# Designing a minibinder against Gilvibacter topoisomerase IV

This site posed a problem of mixed chemistry: a binder had to cover aromatic and aliphatic side chains on the target's strands while satisfying the charged and polar groups around them. The target was DNA topoisomerase IV from Gilvibacter, possibly a single domain of it, and the binder was a 65-residue helical protein. All structures and binding effects described here were computational predictions, not measurements.

Target sequence: MKKILLLSCCFILLFACQEPERDCPNFKTGTFTFEEFVGGELKQTTFVRNDSIEIDYYDEKIDTFSIRWINDCEYVMKNLRPKNQSEERPVHFKILKTEGDTYTFEYAMVIKKNKANKRYVRQGTAKKVSEETSRN

Starting binder: GKLSEEEMEEVAEELAQKYGANPKFFGFTAMYIVDEAEDVLDENPDEDDVEVLEEVAKRILEDEQ

Computed backbone of the complex, before any changes:
């Protein structure tokens, strides 16, 4: 009786120490959406990612980025045709959480201001909508 | 008038939307707008915050014809 209770307690402790694994590889490639609500209006970016390139589509516009994966959950994006100085800096992405067809990401950019660097960090949520890695 | 830092960020994010920035990067675009506007306001402290934010957003984001 006492030995069975002790073993059961150890099983509970082992399960309590486990975290769900992020399913980051599922989100490396495909077609995704990002949405943000600003000023009472919903705005959306659809983006297509393969192993090395992402193309963002929004409001009849296109941004194209190179991608370099650091590990399964982190990558660096760089705009290949920046239109202004805000687009010239690499953006660092980290997948924080995955759930079903959605992922939560943290992304960061360093901006030089007055001889000092400032680091800006934001979070967002994206949804995978298909496995397609190209769009016409 | 004068805006708090949070108010400037909110206005700048609305300006990023108004001038057609990539929605995925509204927050970063807004921070760039605020940083540039702060430099203008440091040199012109009597100017209105909202007017400077919009002038900066136009300069950065408006397409050239």
């Amino acid at each position: 009786m006492k030995k069975i209770l002790l073993l059961s307690c150890c099983f509970i402790l082992l399960f309590a120490c486990q975290e769900p694994e992020r399913d980051c590889p599922n989100f490396k490639t495909g077609t995704f959406t990002f949405e943000e609500f600003v000023g009472g209006e919903l705005k959306q970016t659809t983006f297509v990612r393969n192993d090395s390139i992402e193309i963002d589509y929004y409001d009849e516009k296109i941004d194209t980025f190179s991608i370099r994966w650091i590990n399964d959950c982190e990558y660096v994006m760089k705009n290949l045709r920046p239109k202004n100085q805000s687009e010239e800096r690499p953006v660092h992405f980290k997948i924080l959480k995955t759930e079903g067809d959605t992922y939560t990401f943290e992304y960061a950019m360093v901006i030089k201001k007055n001889k000092a660097n400032k680091r800006y960090v934001r979070q967002g949520t994206a949804k995978k909508v298909s496995e397609e890695t190209s769009r016409n | 008038g004068k805006l708090s830092e949070e108010e400037m960020e909110e206005v700048a994010e609305e300006l990023a939307q108004k001038y057609g920035a990539n929605p995925k990067f509204f927050g970063f675009t807004a921070m760039y707008i605020v940083d540039e506007a702060e430099d203008v306001l440091d040199e012109n402290p009597d100017e209105d915050d909202v007017e400077v934010l919009e002038e900066v957003a136009k300069r950065i984001l408006e397409d050239e014809q």

Each step mutated the baseline, meaning the best binder so far. Mutated residues belong to the binder, and their contact partners belong to the target.

## The turn between helices 1 and 2

Step 1 made N22Y in the loop before helix 2, where the asparagine had hydrogen-bonded to target T45, D56 and D63 and rested against Y58. Predicted binding went down. The tyrosine lay against D56, Y58 and D63 but hydrogen-bonded only to D56, suggesting that a ring could not replace the small amide's polar network.

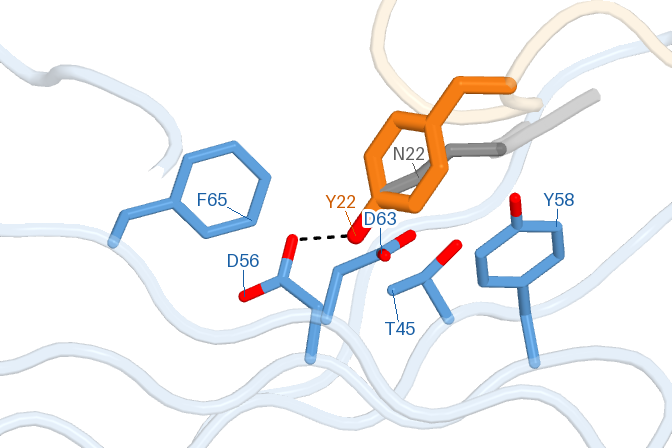
N22Y near target T45, D56, Y58 and D63, with the old side chain in gray, the new one in orange and target residues in blue. Only one of the repeated predictions is pictured each time, with dashes for its possible hydrogen bonds; a bond that most other predictions lack is treated as absent in the text.

Step 2 replaced the same hydrogen-bonding asparagine through N22W. This sharply weakened predicted binding. The indole touched Y58 and D63 but made none of the hydrogen bonds, probably leaving the target's aspartates poorly satisfied.

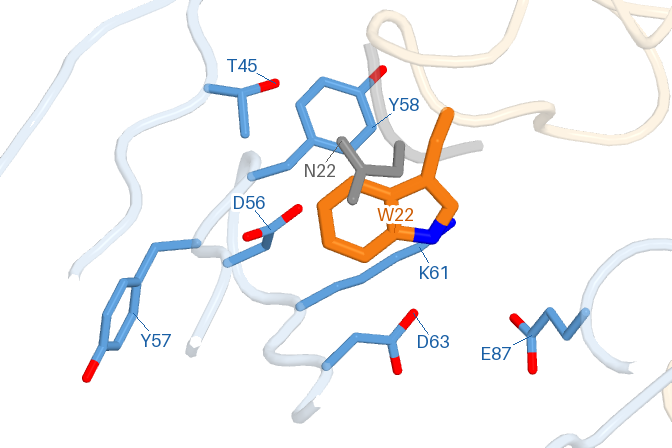
N22W with target T45, D56, Y58 and D63.

Step 3 made Y19S in helix 1, where the tyrosine had only grazed target K61. The variant was predicted to be about as good a binder as the baseline. Serine grazed K61 too, so the ring apparently added little. Binder Q17 lost its contacts with target E41 and K43, as it had in both earlier steps, so that change was unlikely to explain their losses.

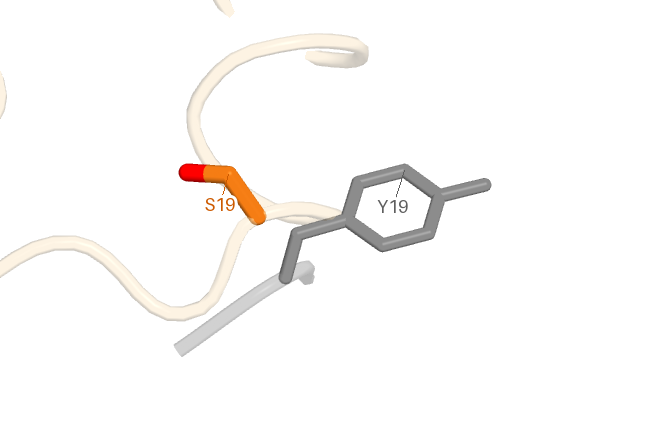
Y19S, with no target residue close enough to be drawn.

## The face of helix 2

Step 4 combined M31L and D39E. The methionine had rested on target Y120, while the aspartate had brushed K113 and N114. Were the binder to take on both, the expected result would be improved binding, and the pair entered the baseline. L31 touched I111 as well as Y120, and E39 had no stable partner. Binder E5 gained a salt bridge to K113, while binder D35 lost one to K118. Better hydrophobic packing was plausible, but neither mutation was tested alone.

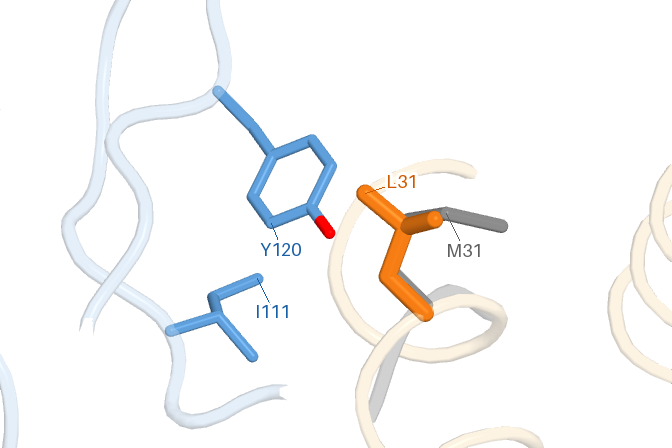
M31L with target I111 and Y120.

Step 5 made F28L, replacing a ring that had contacted target Y107, A108, M109, I111, Y120 and R122. The model indicated that the variant probably bound more strongly, and it became the baseline. Leucine gave up I111 and R122 but reached V121, and binder E9 formed a salt bridge with R122. A compact, branched side chain may have let the helix seat better.

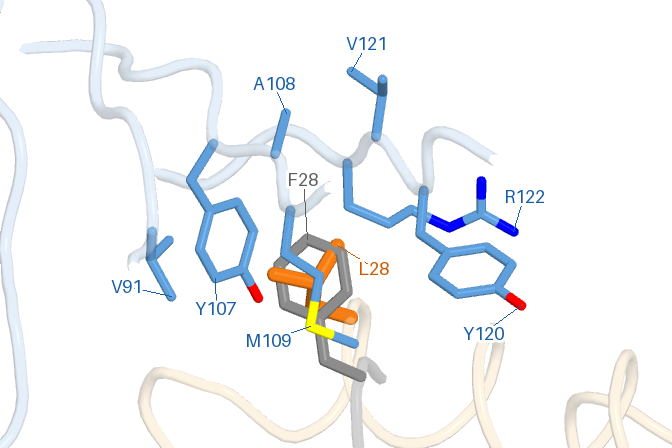
F28L among target Y107, A108, M109, Y120, V121 and R122.

Step 6 made L28K, at the leucine now nestled against target Y107, A108, M109, Y120 and V121. Following this mutation, the binder was predicted to bind more weakly. Lysine hydrogen-bonded to S86 but left A108, Y120 and V121. The new bonds probably could not repay the lost packing and the cost of placing a charge in a greasy patch.

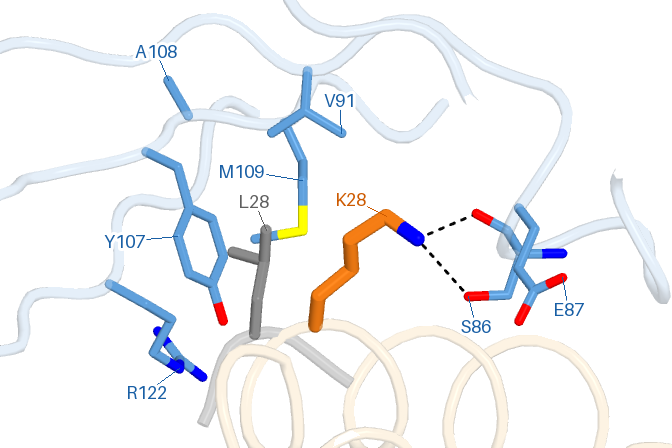
L28K near target S86, V91, Y107 and M109.

## The edges of the interface

Step 7 paired E13G in helix 1 with E64R in the tail. E13 had touched target V38 and sat near the like-charged E36, while E64 had skimmed K83 and N84. Predicted binding stayed roughly put. Glycine removed the repulsion but most of the V38 contact too. R64 gained a salt bridge to E88 and hydrogen bonds to Q85 and the K83 backbone. These exposed contacts may have been worth little, or glycine's cost to the helix may have offset them.

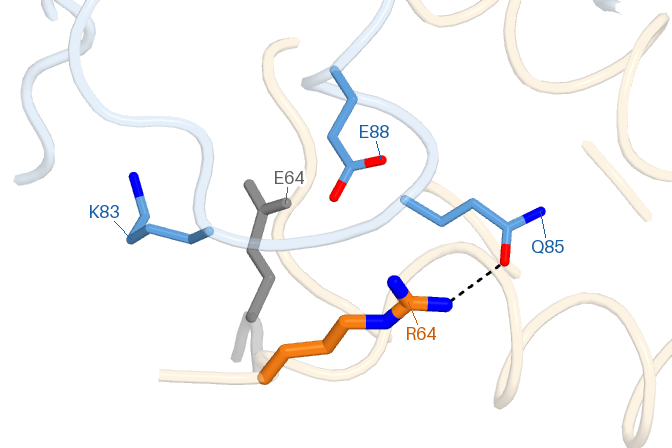
E64R near target K83, Q85 and E88, with the old binder laid onto the new pose.

Step 8 combined D63F and E64V in the tail, where both residues had lightly touched target K83, and E64 also N84. The pair had essentially no effect on predicted binding. F63 remained marginal, while V64 leaned on K83 and N84 and made a backbone hydrogen bond with K83. This polar rim seemed to offer little reward for hydrophobic groups.

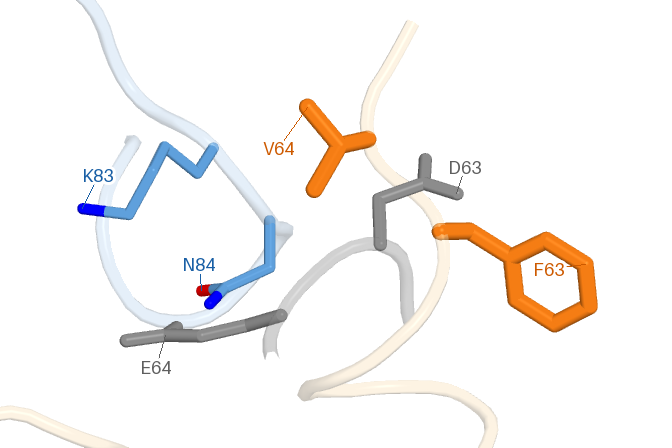
D63F and E64V near target K83 and N84, with the old binder laid onto the new pose.

Step 9 made E14D in helix 1, shortening a residue that had just reached target V38 and G39. The variant was computed to bind about as well as the baseline. Aspartate kept the charge and the same faint contacts, consistent with a peripheral position.

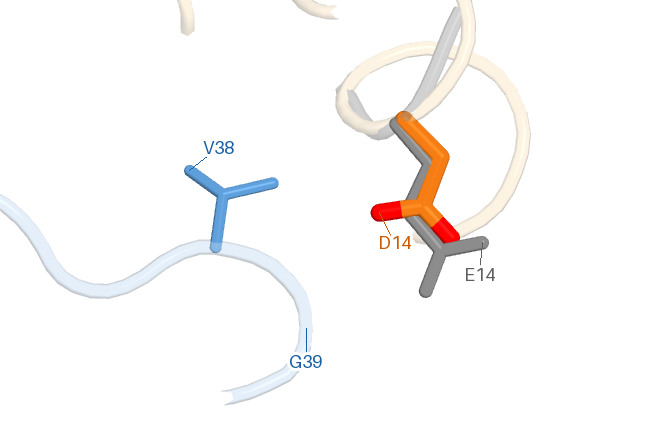
E14D beside target V38 and G39.

Step 10 made L61A in helix 3, where the leucine had only brushed target N84 and S86. The predicted result was a loss of binding. A61 made a backbone hydrogen bond to N84, but binder I60 lost its backbone bonds to Q85 and S86. The leucine may have helped position helix 3 against this stretch of the target.

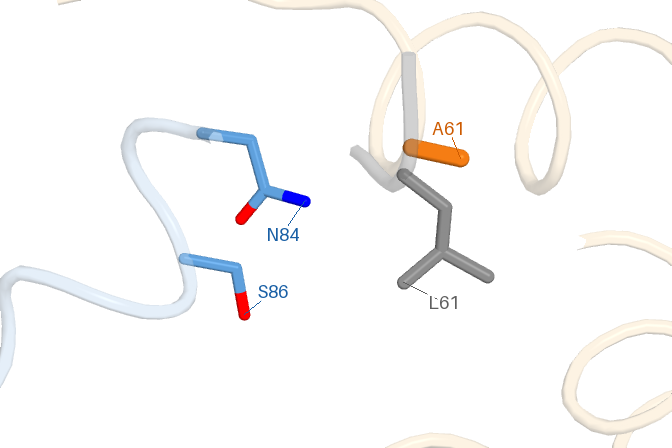
L61A near target N84 and S86.

## The central patch and its polar border

Step 11 made L28M, again replacing the leucine that touched target Y107, A108, M109, Y120 and V121. This variant probably bound less strongly, according to the model. Methionine reached V91 but, like lysine, lost Y120 and V121. Shape therefore seemed to matter alongside hydrophobicity, since only leucine had reached V121.

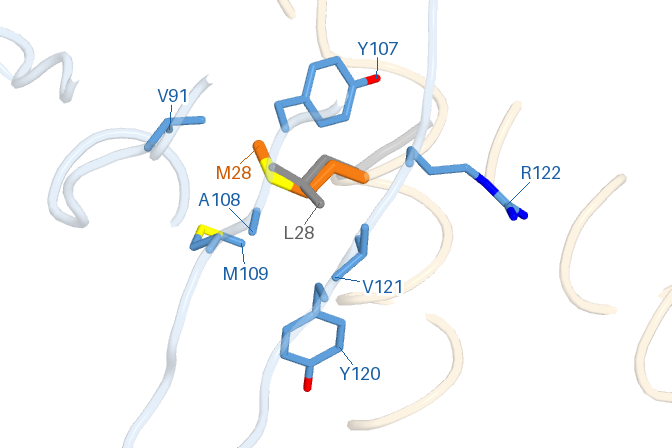
L28M among target V91, Y107, M109, Y120 and V121.

Step 12 combined G20Y and F25W. The loop glycine's backbone had hydrogen-bonded to target K61, and F25 in helix 2 had sat among F65, V91, F93 and Y107. Following these mutations, the binder was expected to bind far more weakly. Y20 touched K61 without the hydrogen bond, while W25 kept the phenylalanine's partners and added M77. A strained turn or a crowded pocket could have been responsible, but the two mutations were not separated.

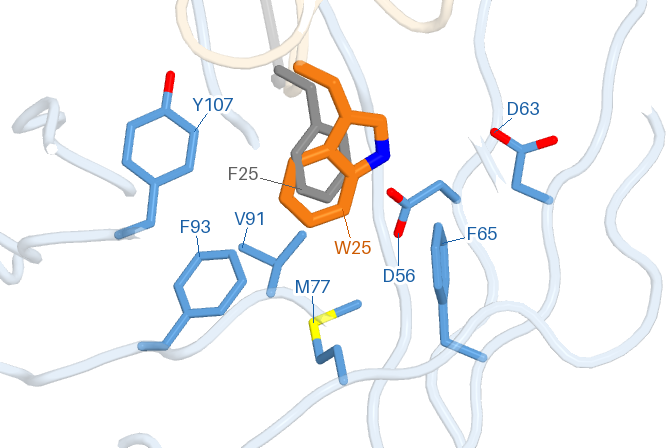
F25W among target F65, M77, V91, F93 and Y107.

Step 13 made Y32T in helix 2, where the tyrosine had spanned target S86, M109, I111 and Y120. Predicted binding fell. Threonine retained only I111, and binder E36 lost its salt bridge to K113. The short side chain apparently left too much of this surface uncovered.

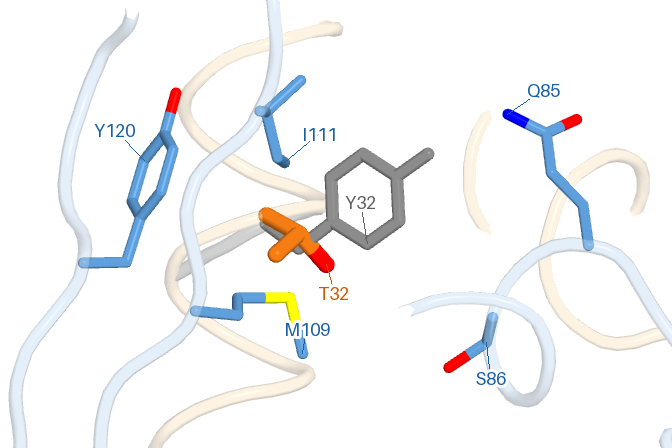
Y32T near target S86, M109, I111 and Y120.

Step 14 paired N22T with E64R. N22 had bonded to target T45, D56 and D63, while E64 had lain at the fringe of K83 and N84. Together they greatly weakened predicted binding. T22 kept only the bond to D63, and R64 again formed a salt bridge with E88. Since E64R had been tolerated alongside E13G, N22T was the likelier cause, though it was not tested alone.

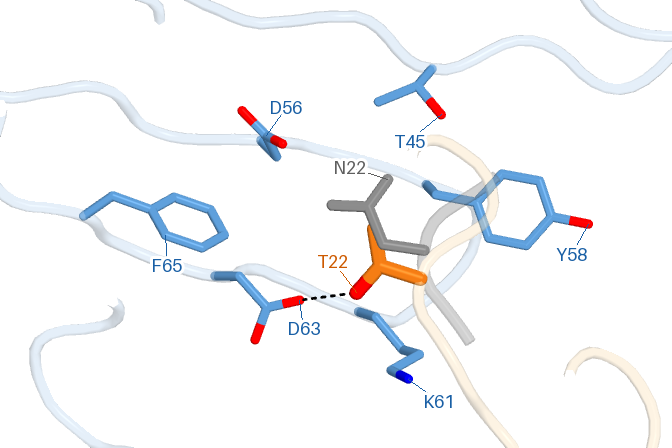
N22T with target T45, D56, Y58 and D63.

Step 15 tried N22W on the current baseline, whose asparagine still bonded to target T45, D56 and D63. The variant was predicted to be a much worse binder than the baseline. Tryptophan now touched D56, Y57, Y58, K61, I62 and D63 but formed no hydrogen bonds. Broader contact apparently could not substitute for polar pairing.

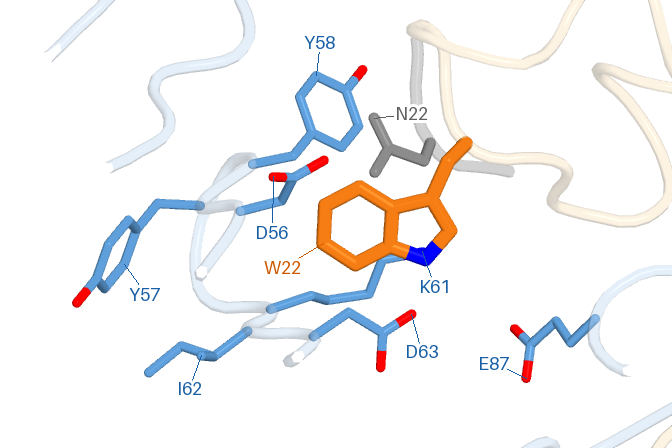
N22W among target D56, Y57, Y58, K61, I62 and D63.

Step 16 made Y32W, replacing the ring that lay across target S86, M109, I111 and Y120. The expected result was an improvement in binding, and the mutation was kept. Tryptophan held those partners and added Q85 and R89, while binder E13 gained a salt bridge to R122. The broader ring probably covered this surface more fully, matching the trend from threonine to tyrosine.

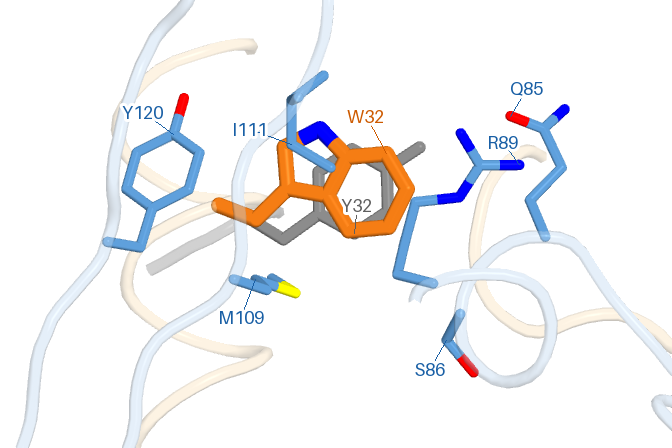
Y32W among target Q85, S86, R89, M109, I111 and Y120.

## What the site favored

The best design carried F28L, M31L, Y32W and D39E. It had a confidently modelled interface and was predicted to bind far better than the starting binder.

Final binder: GKLSEEEMEEVAEELAQKYGANPKFFGLTALWIVDEAEEVLDENPDEDDVEVLEEVAKRILEDEQ

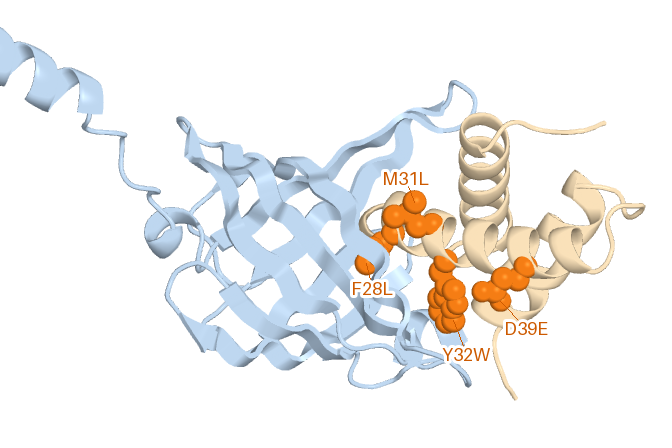
The final complex, with the target in pale blue, the binder in pale orange and side chains that differ from the start as orange spheres.

The predictions favored an interface carried by helix 2 and the loop before it. On the binder, they called for asparagine at 22 to pair with target T45, D56 and D63, a compact, branched leucine at 28, and a broad aromatic at 32. The best model also placed binder F25 in an aromatic pocket and L31 against target Y120. Binder K24, never mutated, formed salt bridges with target E54 and D56, while acidic binder residues met K113, K118 and R122.

The changes tried at binder positions 13, 14, 19, 63 and 64 made little predicted difference, apart from the pairing with N22T. The predictions argued against rings or threonine at 22, long unbranched side chains at 28, shrinking 32 or 61, and enlarging 20 and 25 together.